The target is a Roadblock/LAMTOR2 domain-containing protein from Methanosarcinales, and the binder is a nanobody. All structures here are modelled, and all binding effects are predicted from them rather than measured.

Target sequence: MVLPKEGGLTKSDELKSVLKDIELIGDIQASSIVSKDGLMMVSDCTGNVDADLIGAMVAMLIRSAGHVVEELQKGGVEYLLLHTESGDILIMNVCSGAILCVVTDKYENLGLTIVGMKKASDKIKNILGG

Starting design: QVQLQESGGGLVQAGGSLRLSCAASGSISGNNFTGWYRQAPGKEREFVAAISSDGFPDYADSVKGRFTISRDNAKNTVYLQMNSLKPEDTAVYYCAVFLFGPDAKAYWGQGTQVTVSS

The two are predicted to dock like this:
């Protein structure tokens, strides 16, 4: 006699799967999904990183960028690219409640990473919105 | 290490005002910012306002124009002046200090209750 199971993956599991898919591009050091309020929703990274600090920093950066583009009448921020001495940090608006952040070790897959983040953004929107 | 103590919460009628304080003890050096967050029963914690160590503030849209964040570096204290309070502002308010640098870390206070009656 089979009892009904709760549906498939939880939303957290689905979001983690999206991060894993991005990481298949290669050279991805860390990835995370952060709420607009700066709270970590899911992450996939190595090391001992303070999730509250990272979430607050990411939300602060995207909000500040939003003010800049609004002042310059450029509409909304699609993504930020921090080109650093040891890789890139990409922070992308997903939907009104989420931000996608990806950190890379190298520069050569930047275009693929941006495309992958855009595809991931669509998936995240469906998971959180649908 | 940093310890935070919020104060100034209480019961107030709609339209009234309260001033919250977040006093920090311990060593705070370098770049940082202090934020206020709130959590109503049954809801997720949400961002309210933040101020950098250099004094630059930012606000959530829901409180912009009604709340003012400020800091007194001599007292290691950050204030949240809350005017034109509404019942939906009822929540436990938490301060947090986000330290940057080699030992980057977030520190949270214990929270102070704000209740706005209609």
């Amino acid at each position: 006699m089979v009892l009904p199971k709760e549906g498939g993956l939880t939303k957290s599991d689905e979001l983690k799967s999206v991060l894993k898919d991005i990481e298949l591009i290669g050279d991805i050091q860390a990835s995370s999904i952060v709420s607009k309020d700066g709270l970590m929703m899911v992450s996939d990274c190595t090391g001992n990183v303070d999730a509250d600090l990272i979430g607050a920093m990411v939300a602060m950066l995207i909000r500040s960028a939003g003010h800049v583009v609004e002042e310059l009448q450029k509409g909304g921020v699609e993504y930020l690219l921090l080109h650093t001495e040891s890789g890139d940090i990409l922070i992308m608006n997903v939907c009104s409640g989420a931000i996608l952040c990806v950190v890379t070790d190298k520069y050569e897959n930047l275009g693929l990473t941006i495309v992958g983040m855009k595809k991931a953004s669509d998936k995240i929107k469906n998971i959180l919105g649908g | 290490q940093v310890q935070l103590q919020e104060s100034g919460g209480g019961l107030v009628q709609a339209g009234g005002s309260l001033r919250l304080s977040c006093a920090a003890s311990g060593s705070i050096s370098g770049n940082n910012f202090t934020g206020w967050y709130r959590q109503a029963p049954g809801k997720e914690r949400e961002f309210v306002a933040a101020i950098s160590s250099d004094g630059f503030p930012d606000y959530a849209d829901s409180v912009k124009g009604r709340f003012t964040i400020s800091r007194d570096n001599a007292k290691n204290t950050v204030y949240l002046q809350m005017n034109s309070l509404k019942p939906e502002d009822t929540a436990v308010y938490y301060c947090a200090v986000f330290l940057f640098g080699p030992d980057a870390k977030a520190y949270w206070g214990q929270g102070t209750q704000v209740t706005v009656s209609s």

Numbering is sequential along each chain, with no antibody scheme. The starting design rests on a largely helical surface with a hydrophobic patch formed by target L53, A56, M57 and M60. Binder F33 in CDR1 covers A56 and M60, while in CDR3, F98 meets L53 and A56, and F100 meets L53 and M57.

Polar contacts flank this patch. Binder D58 forms a salt bridge with target R63 and a hydrogen bond to H67. Binder W108 hydrogen-bonds to target D52, and the backbones of binder A106 and F47 bond to target D50 and D37, respectively. Binder E46 lies near the like-charged D37.

## Round 1: F33L and F100K

F33L with F100K leaves predicted binding essentially unchanged. Leucine keeps the contacts with target A56 and M60, but lysine gives up M57 and only grazes D50 and L53. The binder shifts, losing the W108 hydrogen bond, moving E46 away from target D37, and gaining hydrogen bonds from Y37 to the target D37 backbone and from the G101 backbone to target D50. These changes may offset one another. The starting design remains the reference, the best design so far.

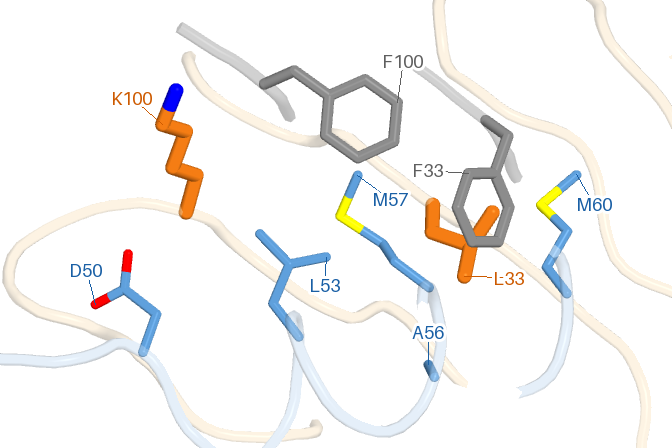
F33L and F100K, with old side chains in gray, new ones in orange, and target D50, L53, A56, M57 and M60 in blue. Only one of the repeated predictions is pictured each time, with dashes for its possible hydrogen bonds; the text goes by what most predictions agree on, which may be fewer bonds.

## Round 2: G30S and F100V

With G30S and F100V, predicted binding is improved. Binder position 30 has no lasting target contact before or after. Valine only brushes target L53, where phenylalanine lay against L53 and M57, but binder F33 now reaches both. The smaller residue may let F33 settle across the patch, though neither mutation is tested alone. Both enter the reference.

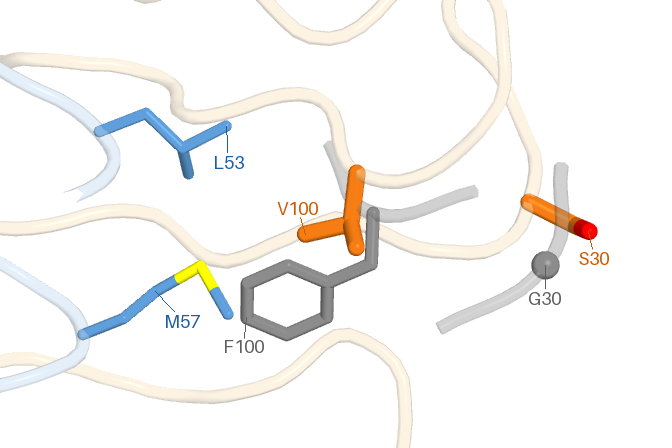
F100V and G30S, shown with target L53 and M57.

## Round 3: F33Y and L99F

Combining F33Y and L99F gives a poorer predicted binder. Tyrosine holds target M57 and M60 but loses L53 and A56, while binder position 99 stays marginal to L53. The added hydroxyl may be unwelcome on this nonpolar surface, although L99F could contribute. Neither is kept.

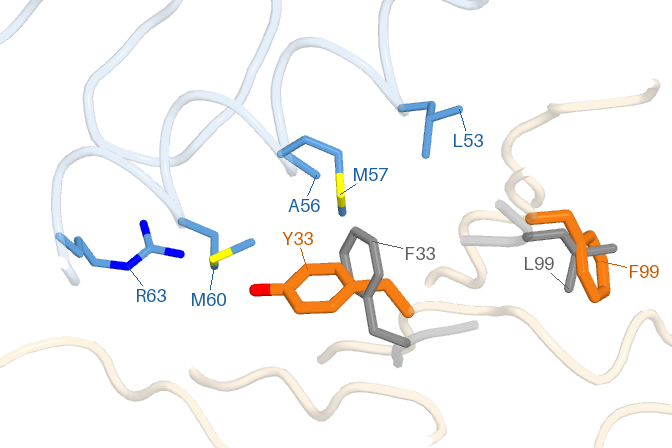
F33Y and L99F, with target L53, A56, M57, M60 and R63.

## Round 4: F33R

The predicted effect of F33R is strongly negative. Phenylalanine spans target L53, A56, M57 and M60, whereas the arginine variant cannot be placed reliably. Putting a charge against these hydrophobic side chains is probably costly. The reference keeps F33.

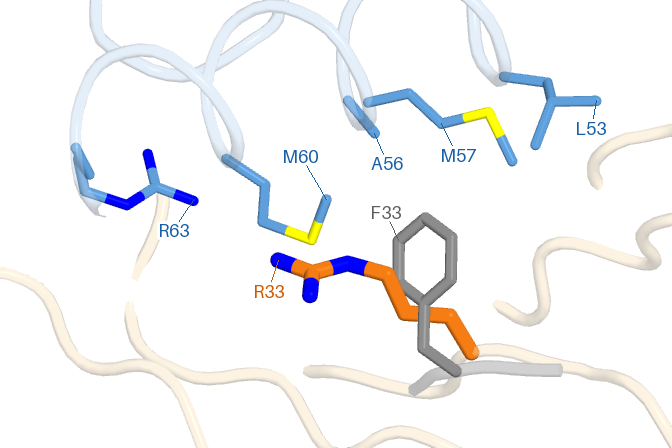
F33R, with target L53, A56, M57, M60 and R63.

## Round 5: F33N and L99V

After F33N and L99V, predicted binding is greatly reduced, and no dependable binding mode emerges. Binder L99 only skims target L53, so the likelier cause is exchanging the broad F33 ring for a small polar amide, though the pair does not isolate it. Both mutations are dropped.

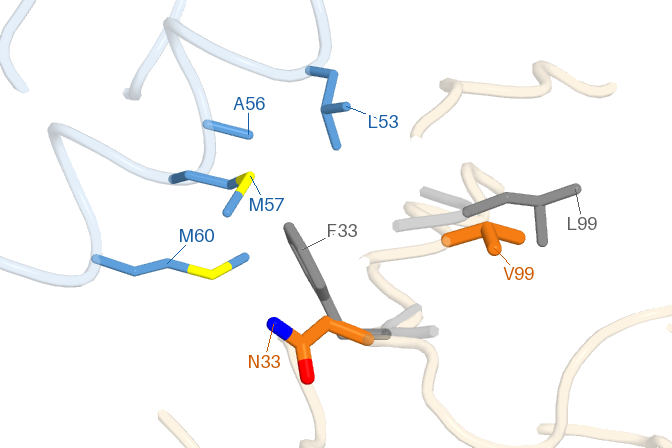
F33N and L99V, with target L53, A56, M57 and M60.

## Round 6: D58Y and K105R

The D58Y and K105R variant is a much poorer predicted binder, and its position on the target is uncertain. In the reference, binder D58 lies against target R63 and pairs with its charge, while K105 hardly reaches target D50 and L53. Tyrosine cannot form that salt bridge, which plausibly matters more than the charge-preserving K105R. The reference stands.

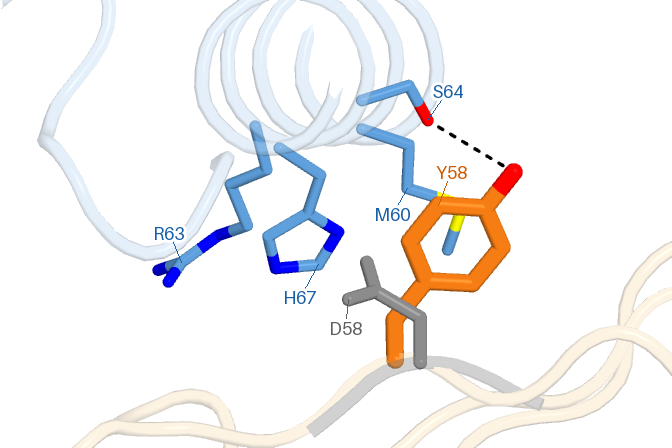
D58Y, with target M60, R63, S64 and H67.

## Round 7: A104G

A104G has a positive predicted effect. Glycine, like alanine, makes only glancing contact with target D50 and L53, but nearby binder A106 gains packing against target D52. Removing the methyl group may give CDR3 the room or backbone freedom to sit closer. G104 joins the reference.

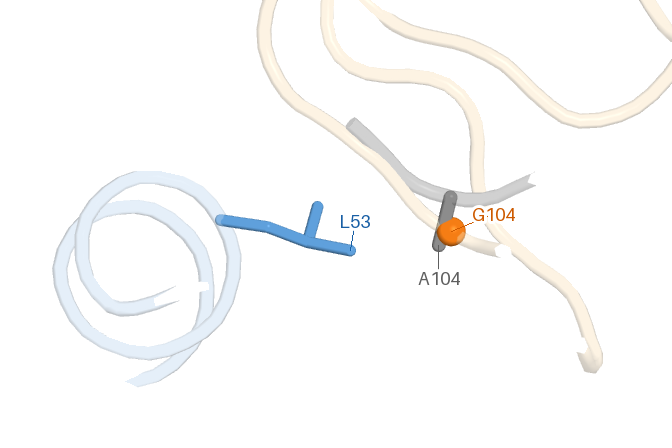
A104G, with target L53.

## Round 8: F98N and G104F

F98N and G104F together reduce predicted binding sharply, leaving no trustworthy placement. Asparagine removes a ring that rests on target D52, L53 and A56, and phenylalanine adds bulk where glycine is preferred to alanine. Either could be responsible, and neither is carried forward.

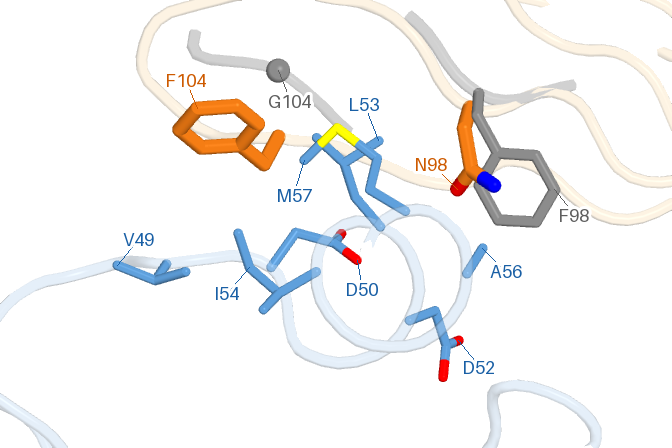
F98N and G104F laid onto the reference pose, with target residues including D50, D52, L53 and A56.

## Round 9: L99K

Predicted binding is about the same with L99K. Lysine grazes target L53 just as leucine does, suggesting a position exposed enough to accept a charge. Elsewhere, binder E44 picks up target M1, and A106 loses its backbone hydrogen bond to target D50. The reference retains L99.

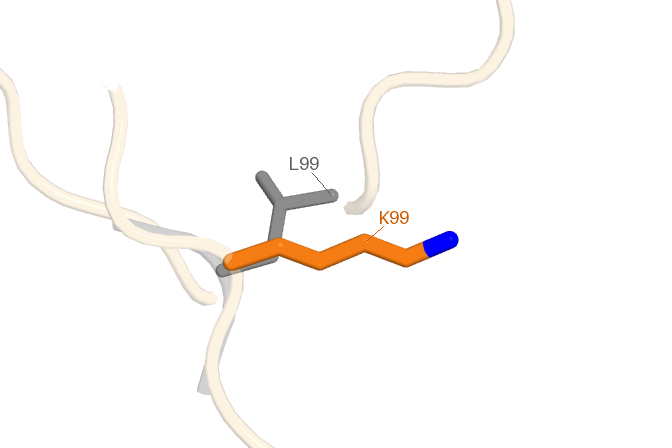
L99K, with no target residue near enough to draw.

## Round 10: A106E

A106E makes a far poorer predicted binder. Alanine sits against target D52 with its backbone bonded to D50, while the glutamate variant has no well-defined pose. A longer, negative side chain probably meets both crowding and repulsion beside these aspartates. Alanine stays.

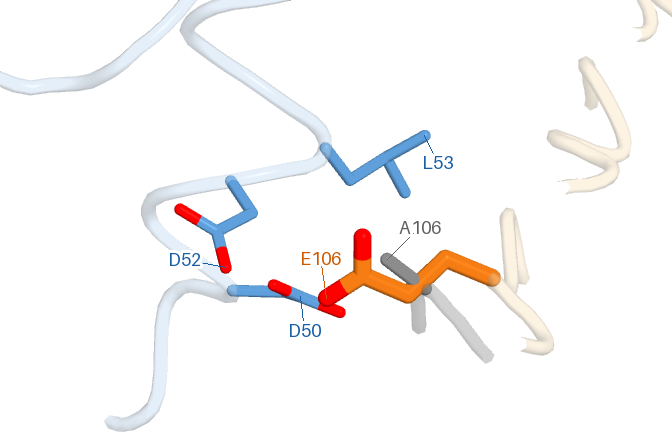
A106E, with target D50, D52 and L53.

## Round 11: P57L and D103N

P57L with D103N improves predicted binding. Neither binder position contacts the target consistently, before or after, so the contacts do not explain the gain. Replacing proline could relax CDR2, and removing a negative charge could suit the acidic part of the site, but both ideas are conjecture. The pair enters the reference.

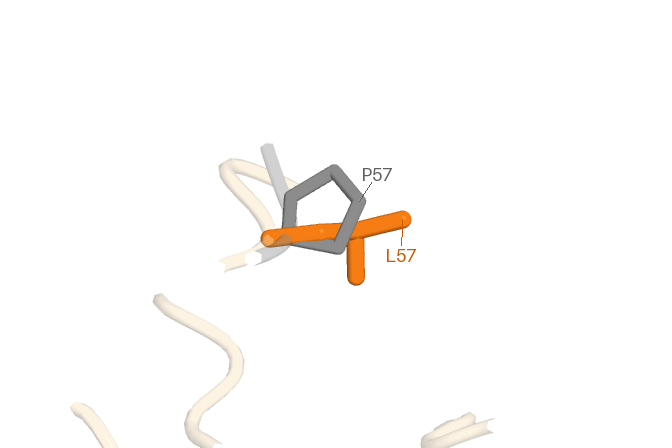
P57L, with no target residue near enough to draw.

## Round 12: L99P and G104N

For L99P and G104N, the predicted effect is strongly negative, and the complex cannot be modelled with confidence. Binder L99 only brushes target L53, as G104 does D50 and L53, so little direct contact is at stake. Adding proline or losing glycine may instead distort CDR3. Both mutations are discarded.

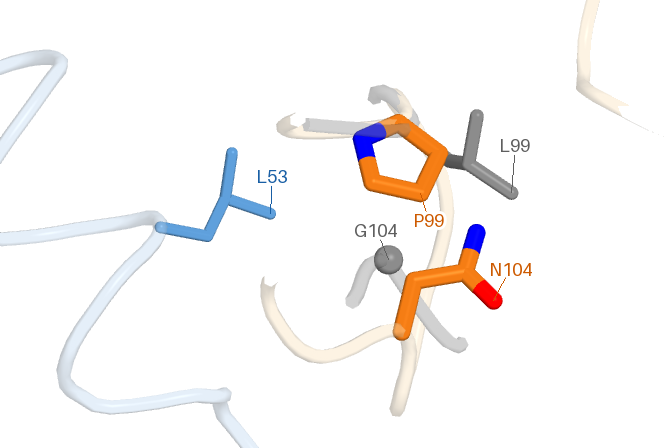
G104N and L99P laid onto the reference pose, with target L53.

## Round 13: F33L

On its own, F33L reduces predicted binding. Leucine retains target M60 but loses L53, A56 and M57, suggesting that it cannot cover the patch as the ring does. Its apparent tolerance in round 1 comes with K100, a shifted pose and an earlier reference in which F33 covers less. F33 is retained.

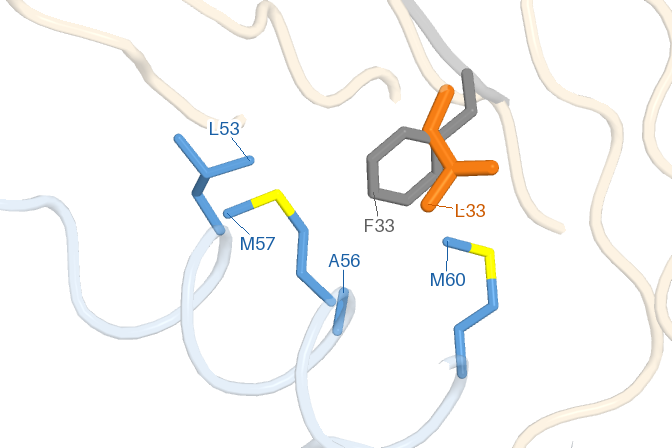
F33L, with target L53, A56, M57 and M60.

## Round 14: F33M and A106V

With F33M and A106V, predicted binding is much reduced. Methionine reaches only target M60. Valine contacts target D50, D52 and L53 but lacks the backbone hydrogen bond to D50, and binder F98 and W108 both lose their hold on D52. The branched side chain may wedge this edge open while methionine leaves the patch underfilled; their shares cannot be separated. The reference is unaltered.

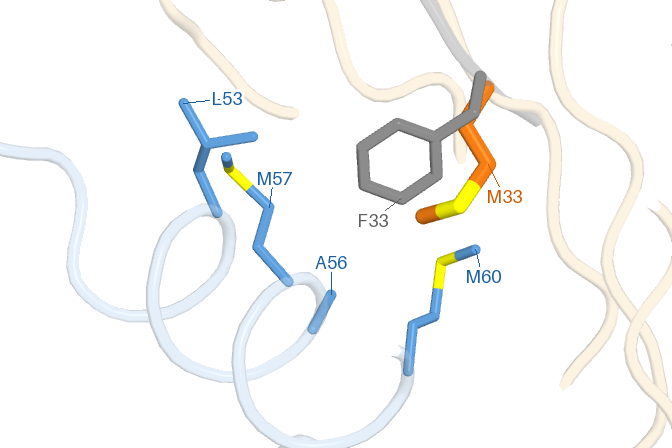
F33M, with target L53, A56, M57 and M60.

## Round 15: F56Y and F98Q

F56Y plus F98Q yields a much poorer predicted binder, with no reliable pose. In the reference, binder F56 leans on target M60, and F98 on D52, L53 and A56. As in round 8, an amide replaces the F98 ring, which points to lost hydrophobic packing, although neither round isolates it. Neither mutation is kept.

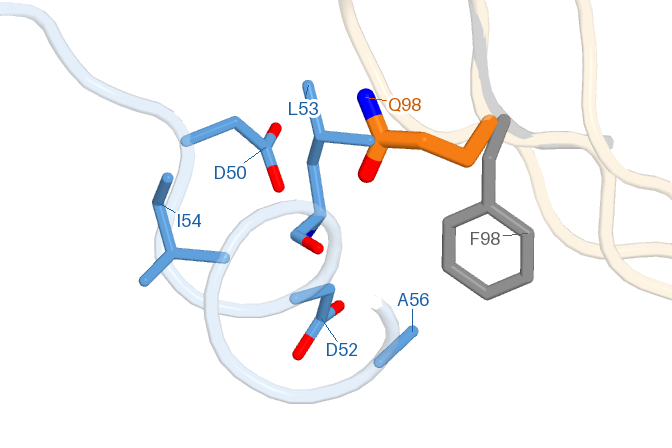
F98Q laid onto the reference pose, with target D50, D52, L53, I54 and A56.

## The final design and what the predictions favor

The best design is the reference from round 11, a far better predicted binder than the start, with a confidently modelled interface. It carries G30S, P57L, F100V, D103N and A104G.

Final design: QVQLQESGGGLVQAGGSLRLSCAASGSISSNNFTGWYRQAPGKEREFVAAISSDGFLDYADSVKGRFTISRDNAKNTVYLQMNSLKPEDTAVYYCAVFLVGPNGKAYWGQGTQVTVSS

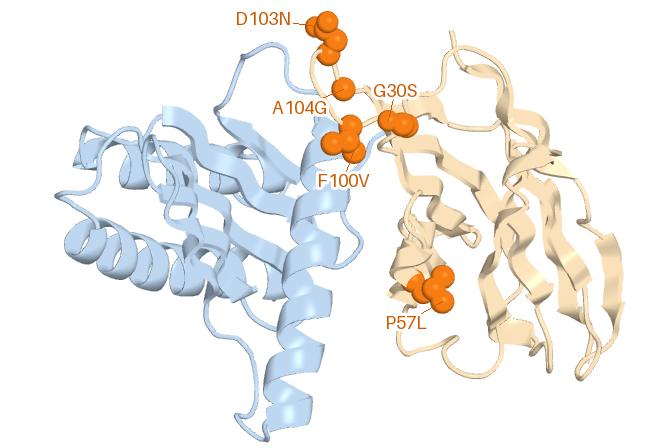
The final complex, with the target in pale blue, the binder in pale orange, and side chains that differ from the start as orange spheres.

The predictions favor nonpolar aromatic cover over target L53, A56, M57 and M60. Binder F33 is the best-supported choice, assisted by F98, F56 and the smaller V100, which rests against M57 in the final model.

Around that patch, they favor an acidic residue at binder position 58 facing target R63, glycine at 104, and a small, uncharged residue at 106 beside target D50 and D52. Framework F47, against target D37 and R63, and W108, bonded to D52, also carry the modelled interface, though neither is varied.

The changes that accompany poorer predicted binding, and so are best avoided, are polar, charged or less extensive side chains at 33, amides at 98, loss of the charge at 58, bulk or negative charge at 106, and substitutions likely to stiffen or crowd CDR3 at 99 and 104.